# Editing a nanobody against a bacterial tautomerase family protein

The target is a bacterial tautomerase family protein: MSQVKLYGVREQLLPIRERLSDVVHSCVVDALQFPANKRAHRFFYLDKDDFYWPETASERYVILEFMMMEGRTVETKKRLIHLLYERVCEQLDLAVTDLEICILESPAHNWGFRGMTGDEIQLNYTITI

The starting nanobody, numbered sequentially rather than by an antibody scheme: EVQLQESGGGLVQAGGSLRLSCAASGRSISKYEMGWFRQAPGKEREFVAEILKSGLYTYYADSVKGRFTISRDNAKNTVYLQMNSLKPEDTAVYYCAAKDYLESEYAYWGQGTQVTVSS

The two are predicted to dock like this:
């Protein structure tokens, strides 16, 4: 299971949302061998006064938070982050200083869907890569 | 669209070194993620190495880590595979491949170059 929260200033993020979602999903499918038809992206559009960014960034600053089950190797997660920087920054003309990424993992038994915990369900993709 | 041609294969003794080249034409490799794959007789084609568009990030199959190095020279439109400490198990046809933007699969392949490592 992999879910993505995408945060940014409304006026900057809203116009690019579809392209950003497509590019991010391409990285998830590639790095995590995630099913291409299982996209779970949630956009959080913030008013400019409600969103602070570092001095090295601009109002185009975007935060990506990935929530996923434990099981991927360190190398796989680093490859996901490297792909995101390569593809997102190029395709959206975004500075590397305007993109921040966090991966949050939790054990399968902390997930619930279809009336079951994540360790009770048979997934159609591997999480041990 | 992009066309890939490998070269530099041959016969080498175990412990030796070999450098493969992949010359691209038709399109600049600066727009692609590039990789090397290999196929031994009777086996499925397997991943060897990958280098991302910037050239800053590389990934290797466990069987070749520490011995093989992938690199790219976008100005020469060429990708390289430096193979050191070669073993008989490295004997295979080596293929260069390119992956399009937003794709998860390599779409463009060279014809391959034979590498034979004698014991």
């Amino acid at each position: 299971m992999s879910q993505v929260k995408l945060y940014g200033v409304r006026e900057q993020l809203l116009p690019i949302r579809e392209r950003l979602s497509d590019v991010v999903h391409s990285c998830v499918v590639d790095a995590l061998q995630f099913p291409a038809n299982k996209r779970a992206h949630r956009f959080f559009y913030l008013d400019k006064d409600d969103f602070y960014w570092p001095e090295t960034a601009s109002e185009r600053y975007v935060i990506l938070e990935f929530m996923m089950m434990e099981g991927r190797t360190v190398e796989t997660k680093k490859r996901l982050i490297h792909l995101l920087y390569e593809r997102v920054c190029e395709q959206l003309d975004l500075a590397v200083t305007d993109l921040e990424i966090c991966i949050l993992e939790s054990p399968a038994h902390n997930w619930g869907f279809r009336g079951m915990t994540g360790d009770e369900i048979q997934l159609n993709y591997t999480i041990t890569i | 669209e992009v066309q890939l041609q490998e070269s530099g294969g041959g016969l080498v003794q175990a412990g030796g070194s070999l450098r493969l080249s992949c010359a691209a034409s038709g399109r600049s490799i600066s727009k692609y993620e590039m990789g090397w794959f290999r196929q031994a007789p009777g086996k499925e084609r397997e991943f060897v190495a990958e280098i991302l568009k910037s050239g800053l990030y590389t990934y290797y199959a466990d069987s070749v880590k520490g011995r093989f190095t992938i690199s790219r020279d976008n100005a020469k439109n060429t990708v390289y595979l430096q193979m050191n400490s070669l073993k008989p198990e490295d004997t295979a046809v080596y293929y260069c491949a390119a992956k399009d933007y937003l794709e998860s699969e390599y779409a463009y392949w060279g014809q391959g170059t034979q590498v034979t490592v004698s014991s």

All structures and binding outcomes here are predictions from a modelled interface, not measurements.

## CDR2 and the helix bearing target R79

Trial 1 made the binder edits K53S and Y59D, and predicted affinity was far lower than for the starting design. K53 had formed a salt bridge with target E90, while Y59 had rested against target E75 and R79 and hydrogen-bonded to target H82. The variant could not be placed reliably. Losing the ring and bringing an acid toward target E75 may both have hurt.

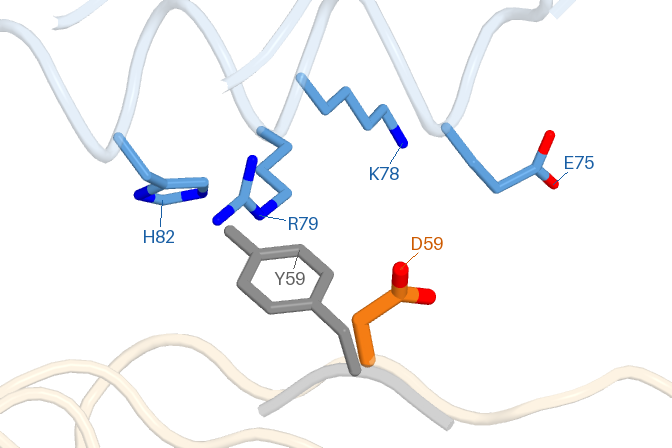
Y59D beside target E75, R79 and H82, with the old side chain gray, the new one orange and target residues blue. These views use one predicted model apiece and draw its polar contacts as dashes; a bond that most other predictions lack is treated as absent in the text.

Trial 2 paired E50Y with Y57Q, giving much lower predicted affinity. Binder E50 had made a salt bridge with target R79, and binder Y57 had lain against target H82 and E86. No dependable binding arrangement emerged, perhaps because tyrosine cannot balance arginine's charge and glutamine offers less flat surface than a ring.

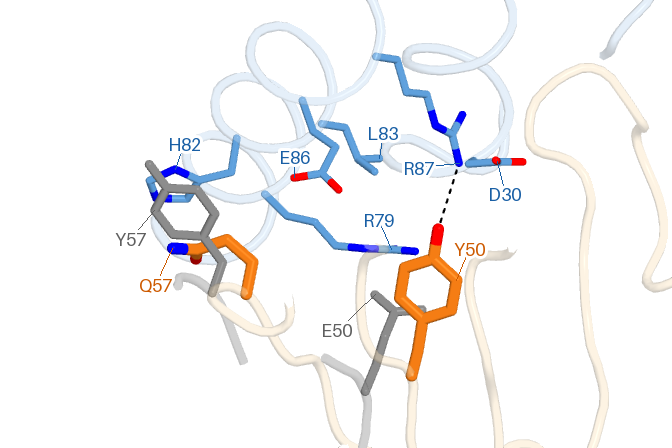
E50Y and Y57Q with target R79, H82 and E86.

## CDR3 and the charges around target D30 and R79

With K99G and Y101F in trial 3, predicted affinity fell steeply. Binder K99 had paired with target D30, despite lying near the like charges of target R79 and R87. Binder Y101 had touched and hydrogen-bonded to target Q91. The variant's position was uncertain, but a lost salt bridge and glycine's added flexibility are plausible costs.

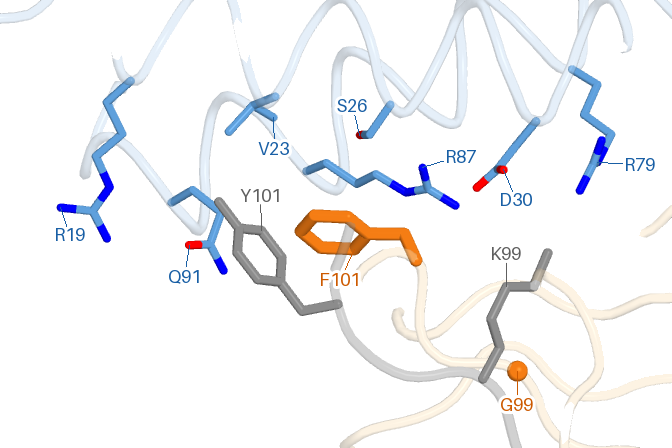
K99G and Y101F with target D30, R79, R87 and Q91.

Trial 4 combined Y59F, Y101L, L102F and S104G, and predicted affinity was again far lower. The two tyrosines had hydrogen-bonded to target H82 and Q91, respectively. Binder L102 had grazed target S26 and R87, and binder S104 had sat against target V29 and D30. With no trustworthy placement, the loss could not be traced to one edit.

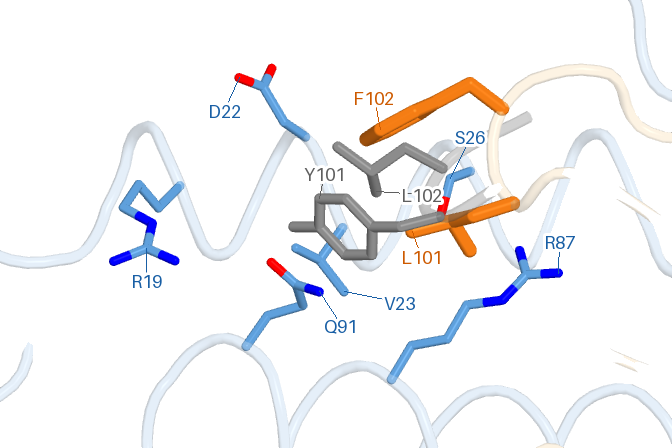
Y101L and L102F with target V23, S26, R87 and Q91.

E50W and K99N, in trial 5, lowered predicted affinity sharply. Both edits put neutral side chains where the binder had made salt bridges, to target R79 and D30. The complex was not modelled with confidence, consistent with at least one of these charge pairs helping to locate the binder. The starting design remained the running best.

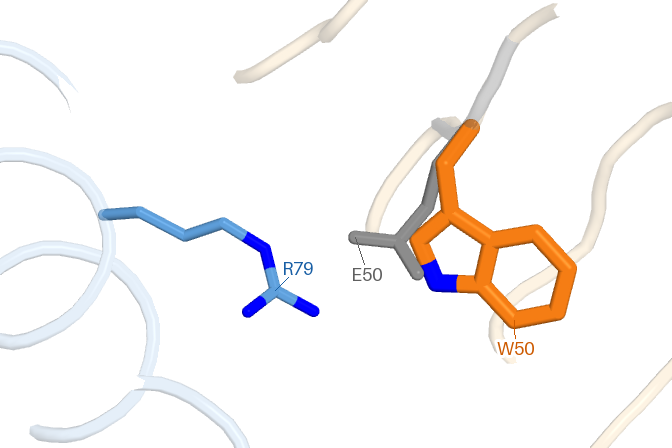
E50W near target R79, with the variant laid onto the earlier design's pose.

## CDR1 and CDR2 around target H82 and E86

Trial 6 introduced K31L and Y57W, and predicted affinity was higher, so both were carried forward. Binder position 31 had no persistent target contact before or after. W57 lay against target H82 and E86, as the tyrosine had. Its larger ring may have covered that patch better, although neither edit was tested alone.

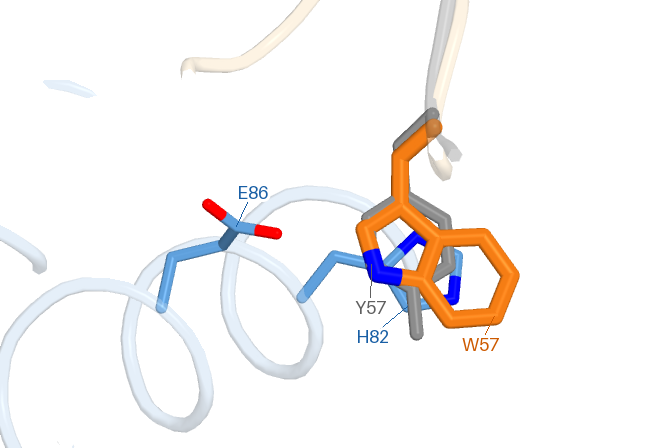
Y57W beside target H82 and E86.

In trial 7, E33Y and L52I left predicted affinity far below the new running best. Binder E33 had formed a salt bridge with target R87, though close to the acidic target D30. Binder L52 had nestled against target H82, L83 and E86. No reliable placement was found. The missing charge, tyrosine's bulk or isoleucine's branching nearer the backbone could each have contributed.

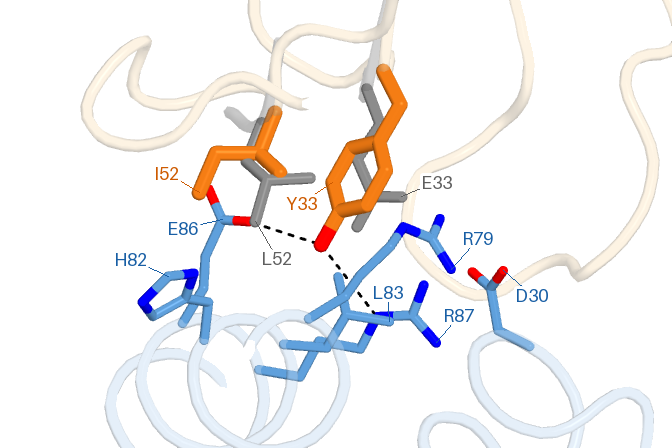
E33Y and L52I with target D30, H82, L83, E86 and R87.

Trial 8 made L52F and E103S, which raised predicted affinity and gave the next running best. F52 kept leucine's contacts with target H82, L83 and E86 and also reached target R79. Where E103 had only brushed target D30 and R87, S103 hydrogen-bonded through its backbone to the latter. New hydrogen bonds also joined the binder's K53 backbone to target E86, and its W57 to target H82. A better-filled surface and less negative charge near target D30 are both reasonable explanations.

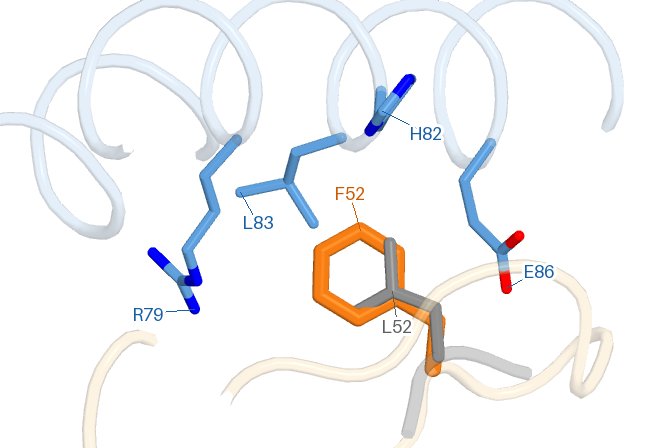
L52F among target R79, H82, L83 and E86.

E33V, E50Y, F52R and S104R came together in trial 9, with much lower predicted affinity. They removed the acids paired with target R87 and R79, the ring beside target L83, and the small serine against target V29 and D30. The resulting geometry was uncertain, but a more positive binder would be expected to suit those target arginines poorly.

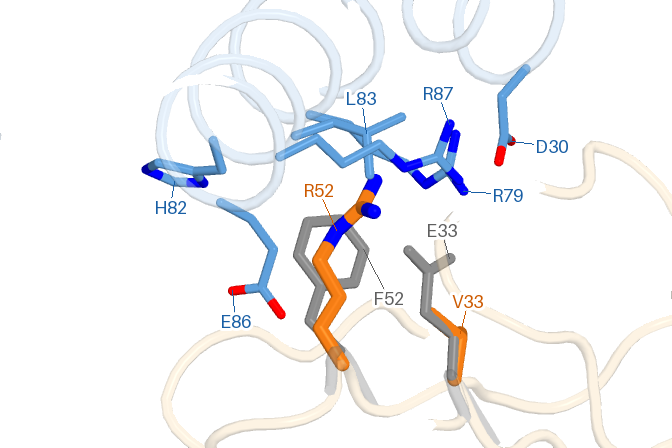
F52R and E33V, overlaid on the earlier design's pose, with target D30, R79, L83 and R87.

Trial 10 tested K53H and A107S; predicted affinity was lower, and neither was kept. H53 traded lysine's salt bridge to target E90 for packing against target E86 and E90 and further hydrogen bonding to E86. Binder position 107 had no lasting contact in either form. Elsewhere, binder L31 and L102 gained contacts with target E90 and V23, respectively, while binder W57 lost its hydrogen bond to target H82 and binder Y59 left target E75. These mixed changes did not clearly explain the decline.

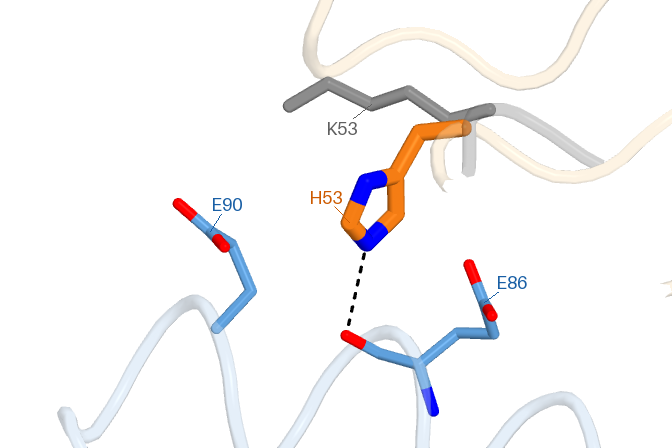
K53H beside target E86 and E90.

After F52N and Y59Q in trial 11, predicted affinity dropped a long way. The two binder rings had together covered target E75, R79, H82, L83 and E86. With amides in their place, the nanobody had no convincing position, suggesting that hydrogen-bonding capacity was a poor substitute for broad packing at one or both sites.

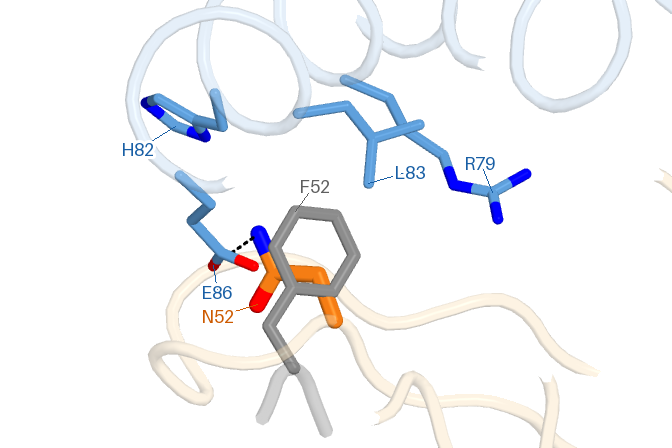
F52N among target R79, H82, L83 and E86.

## The loops along target R79 to Q91

Trial 12 made L102V and S103W, and predicted affinity was far lower. In the running best, L102 lay against target R87 and Q91, and the S103 backbone bonded to target R87. Neither replacement held a steady contact, and binder K53 lost its backbone bond to target E86. Valine may have been too short, or tryptophan too bulky for the loop to sit as before.

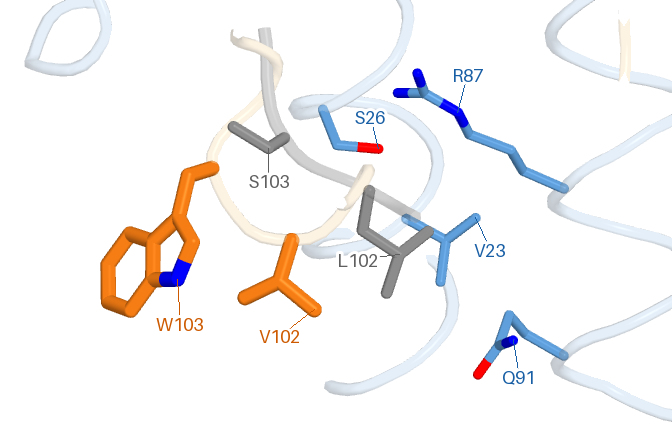
L102V and S103W with target V23, S26, R87 and Q91.

Trial 13 combined Y32F, K53H, T58S and Y101I; predicted affinity rose, and all four entered the running best. Binder positions 32 and 58 made no sustained target contact before or after. H53 engaged target E86 and E90 as in trial 10, again with the gains at binder L31 and L102 and the lost W57 hydrogen bond. Binder Y101 had by now contacted target E86, R87, E90 and Q91, whereas I101 merely grazed Q91. The contacts therefore left the gain unexplained. Since K53H appeared in both a decline and a rise, its companion edits probably mattered.

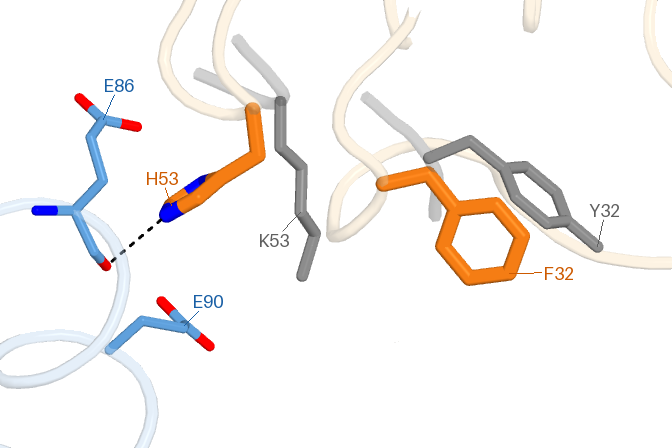
K53H and Y32F with target E86 and E90.

Y59V and S103E, in trial 14, gave much lower predicted affinity. Binder Y59 had leaned on target R79 and hydrogen-bonded to target H82, while the binder's S103 backbone had bonded to target R87. The variant could not be positioned with confidence. Valine lacks tyrosine's reach and hydroxyl, and restoring the original glutamate may have returned unfavorable charge near target D30.

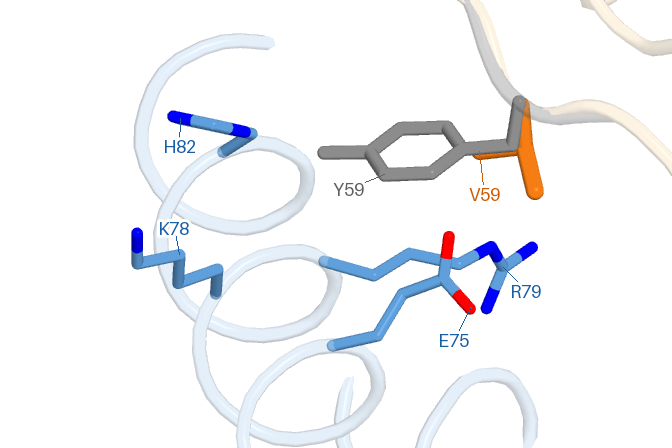
Y59V, overlaid on the earlier design's pose, with target E75, R79 and H82.

Trial 15 applied E50T, F52K, L56R and L102F, and predicted affinity fell far below the running best. The binder lost its acidic partner for target R79 and its ring against target L83. L56 had only skimmed target E86, whereas L102 had fitted against target V23, R87 and Q91. No dependable complex resulted, possibly because the edits made CDR2 more positive near target R79.

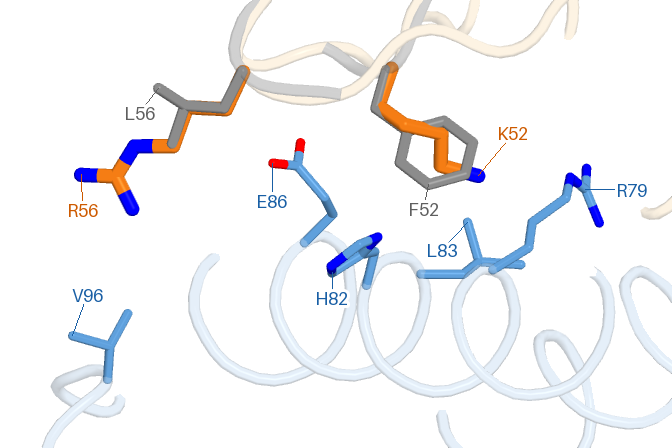
F52K and L56R, overlaid on the earlier design's pose, with target R79, H82, L83 and E86.

## The whole interface

The overall best came from trial 13, with a confidently modelled interface and far higher predicted affinity than the start. It carried K31L, Y32F, L52F, K53H, Y57W, T58S, Y101I and E103S.

Its sequence: EVQLQESGGGLVQAGGSLRLSCAASGRSISLFEMGWFRQAPGKEREFVAEIFHSGLWSYYADSVKGRFTISRDNAKNTVYLQMNSLKPEDTAVYYCAAKDILSSEYAYWGQGTQVTVSS

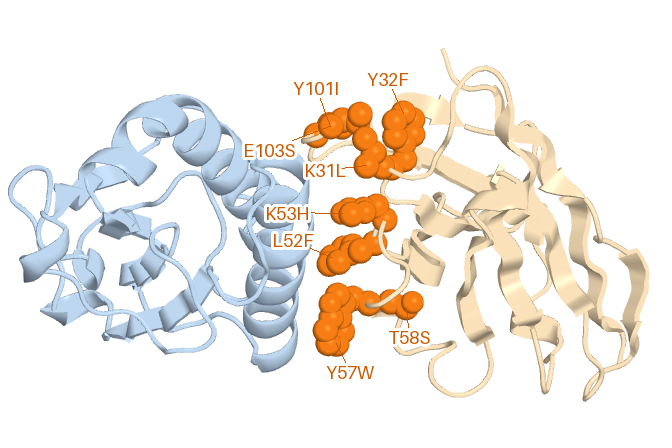
The final complex, with the target pale blue, the binder pale orange and side chains that differ from the start as orange spheres.

The predictions favor an aromatic CDR2 surface, with binder F52, W57 and Y59 spread over target R79, H82, L83 and E86. Around it they favor complementary charges: binder E33 with target R87, binder E50 with target R79, and binder K99 with target D30. Binder K65 paired with target E75 and binder S54 hydrogen-bonded to target E86, but neither was varied.

In CDR3, the favored pattern is leucine at 102 against target V23, R87 and Q91, followed by small serines at 103 and 104. Binder positions 53 and 101 appear more tolerant, since improved designs held lysine or histidine at the first and tyrosine or isoleucine at the second.

Because edits always came in groups, these preferences remain inferences. The predictions argue against removing the binder's charges at 33, 50 or 99, putting polar or positive side chains at 52, replacing Y59 or L102, and adding bulk at 103 or 104.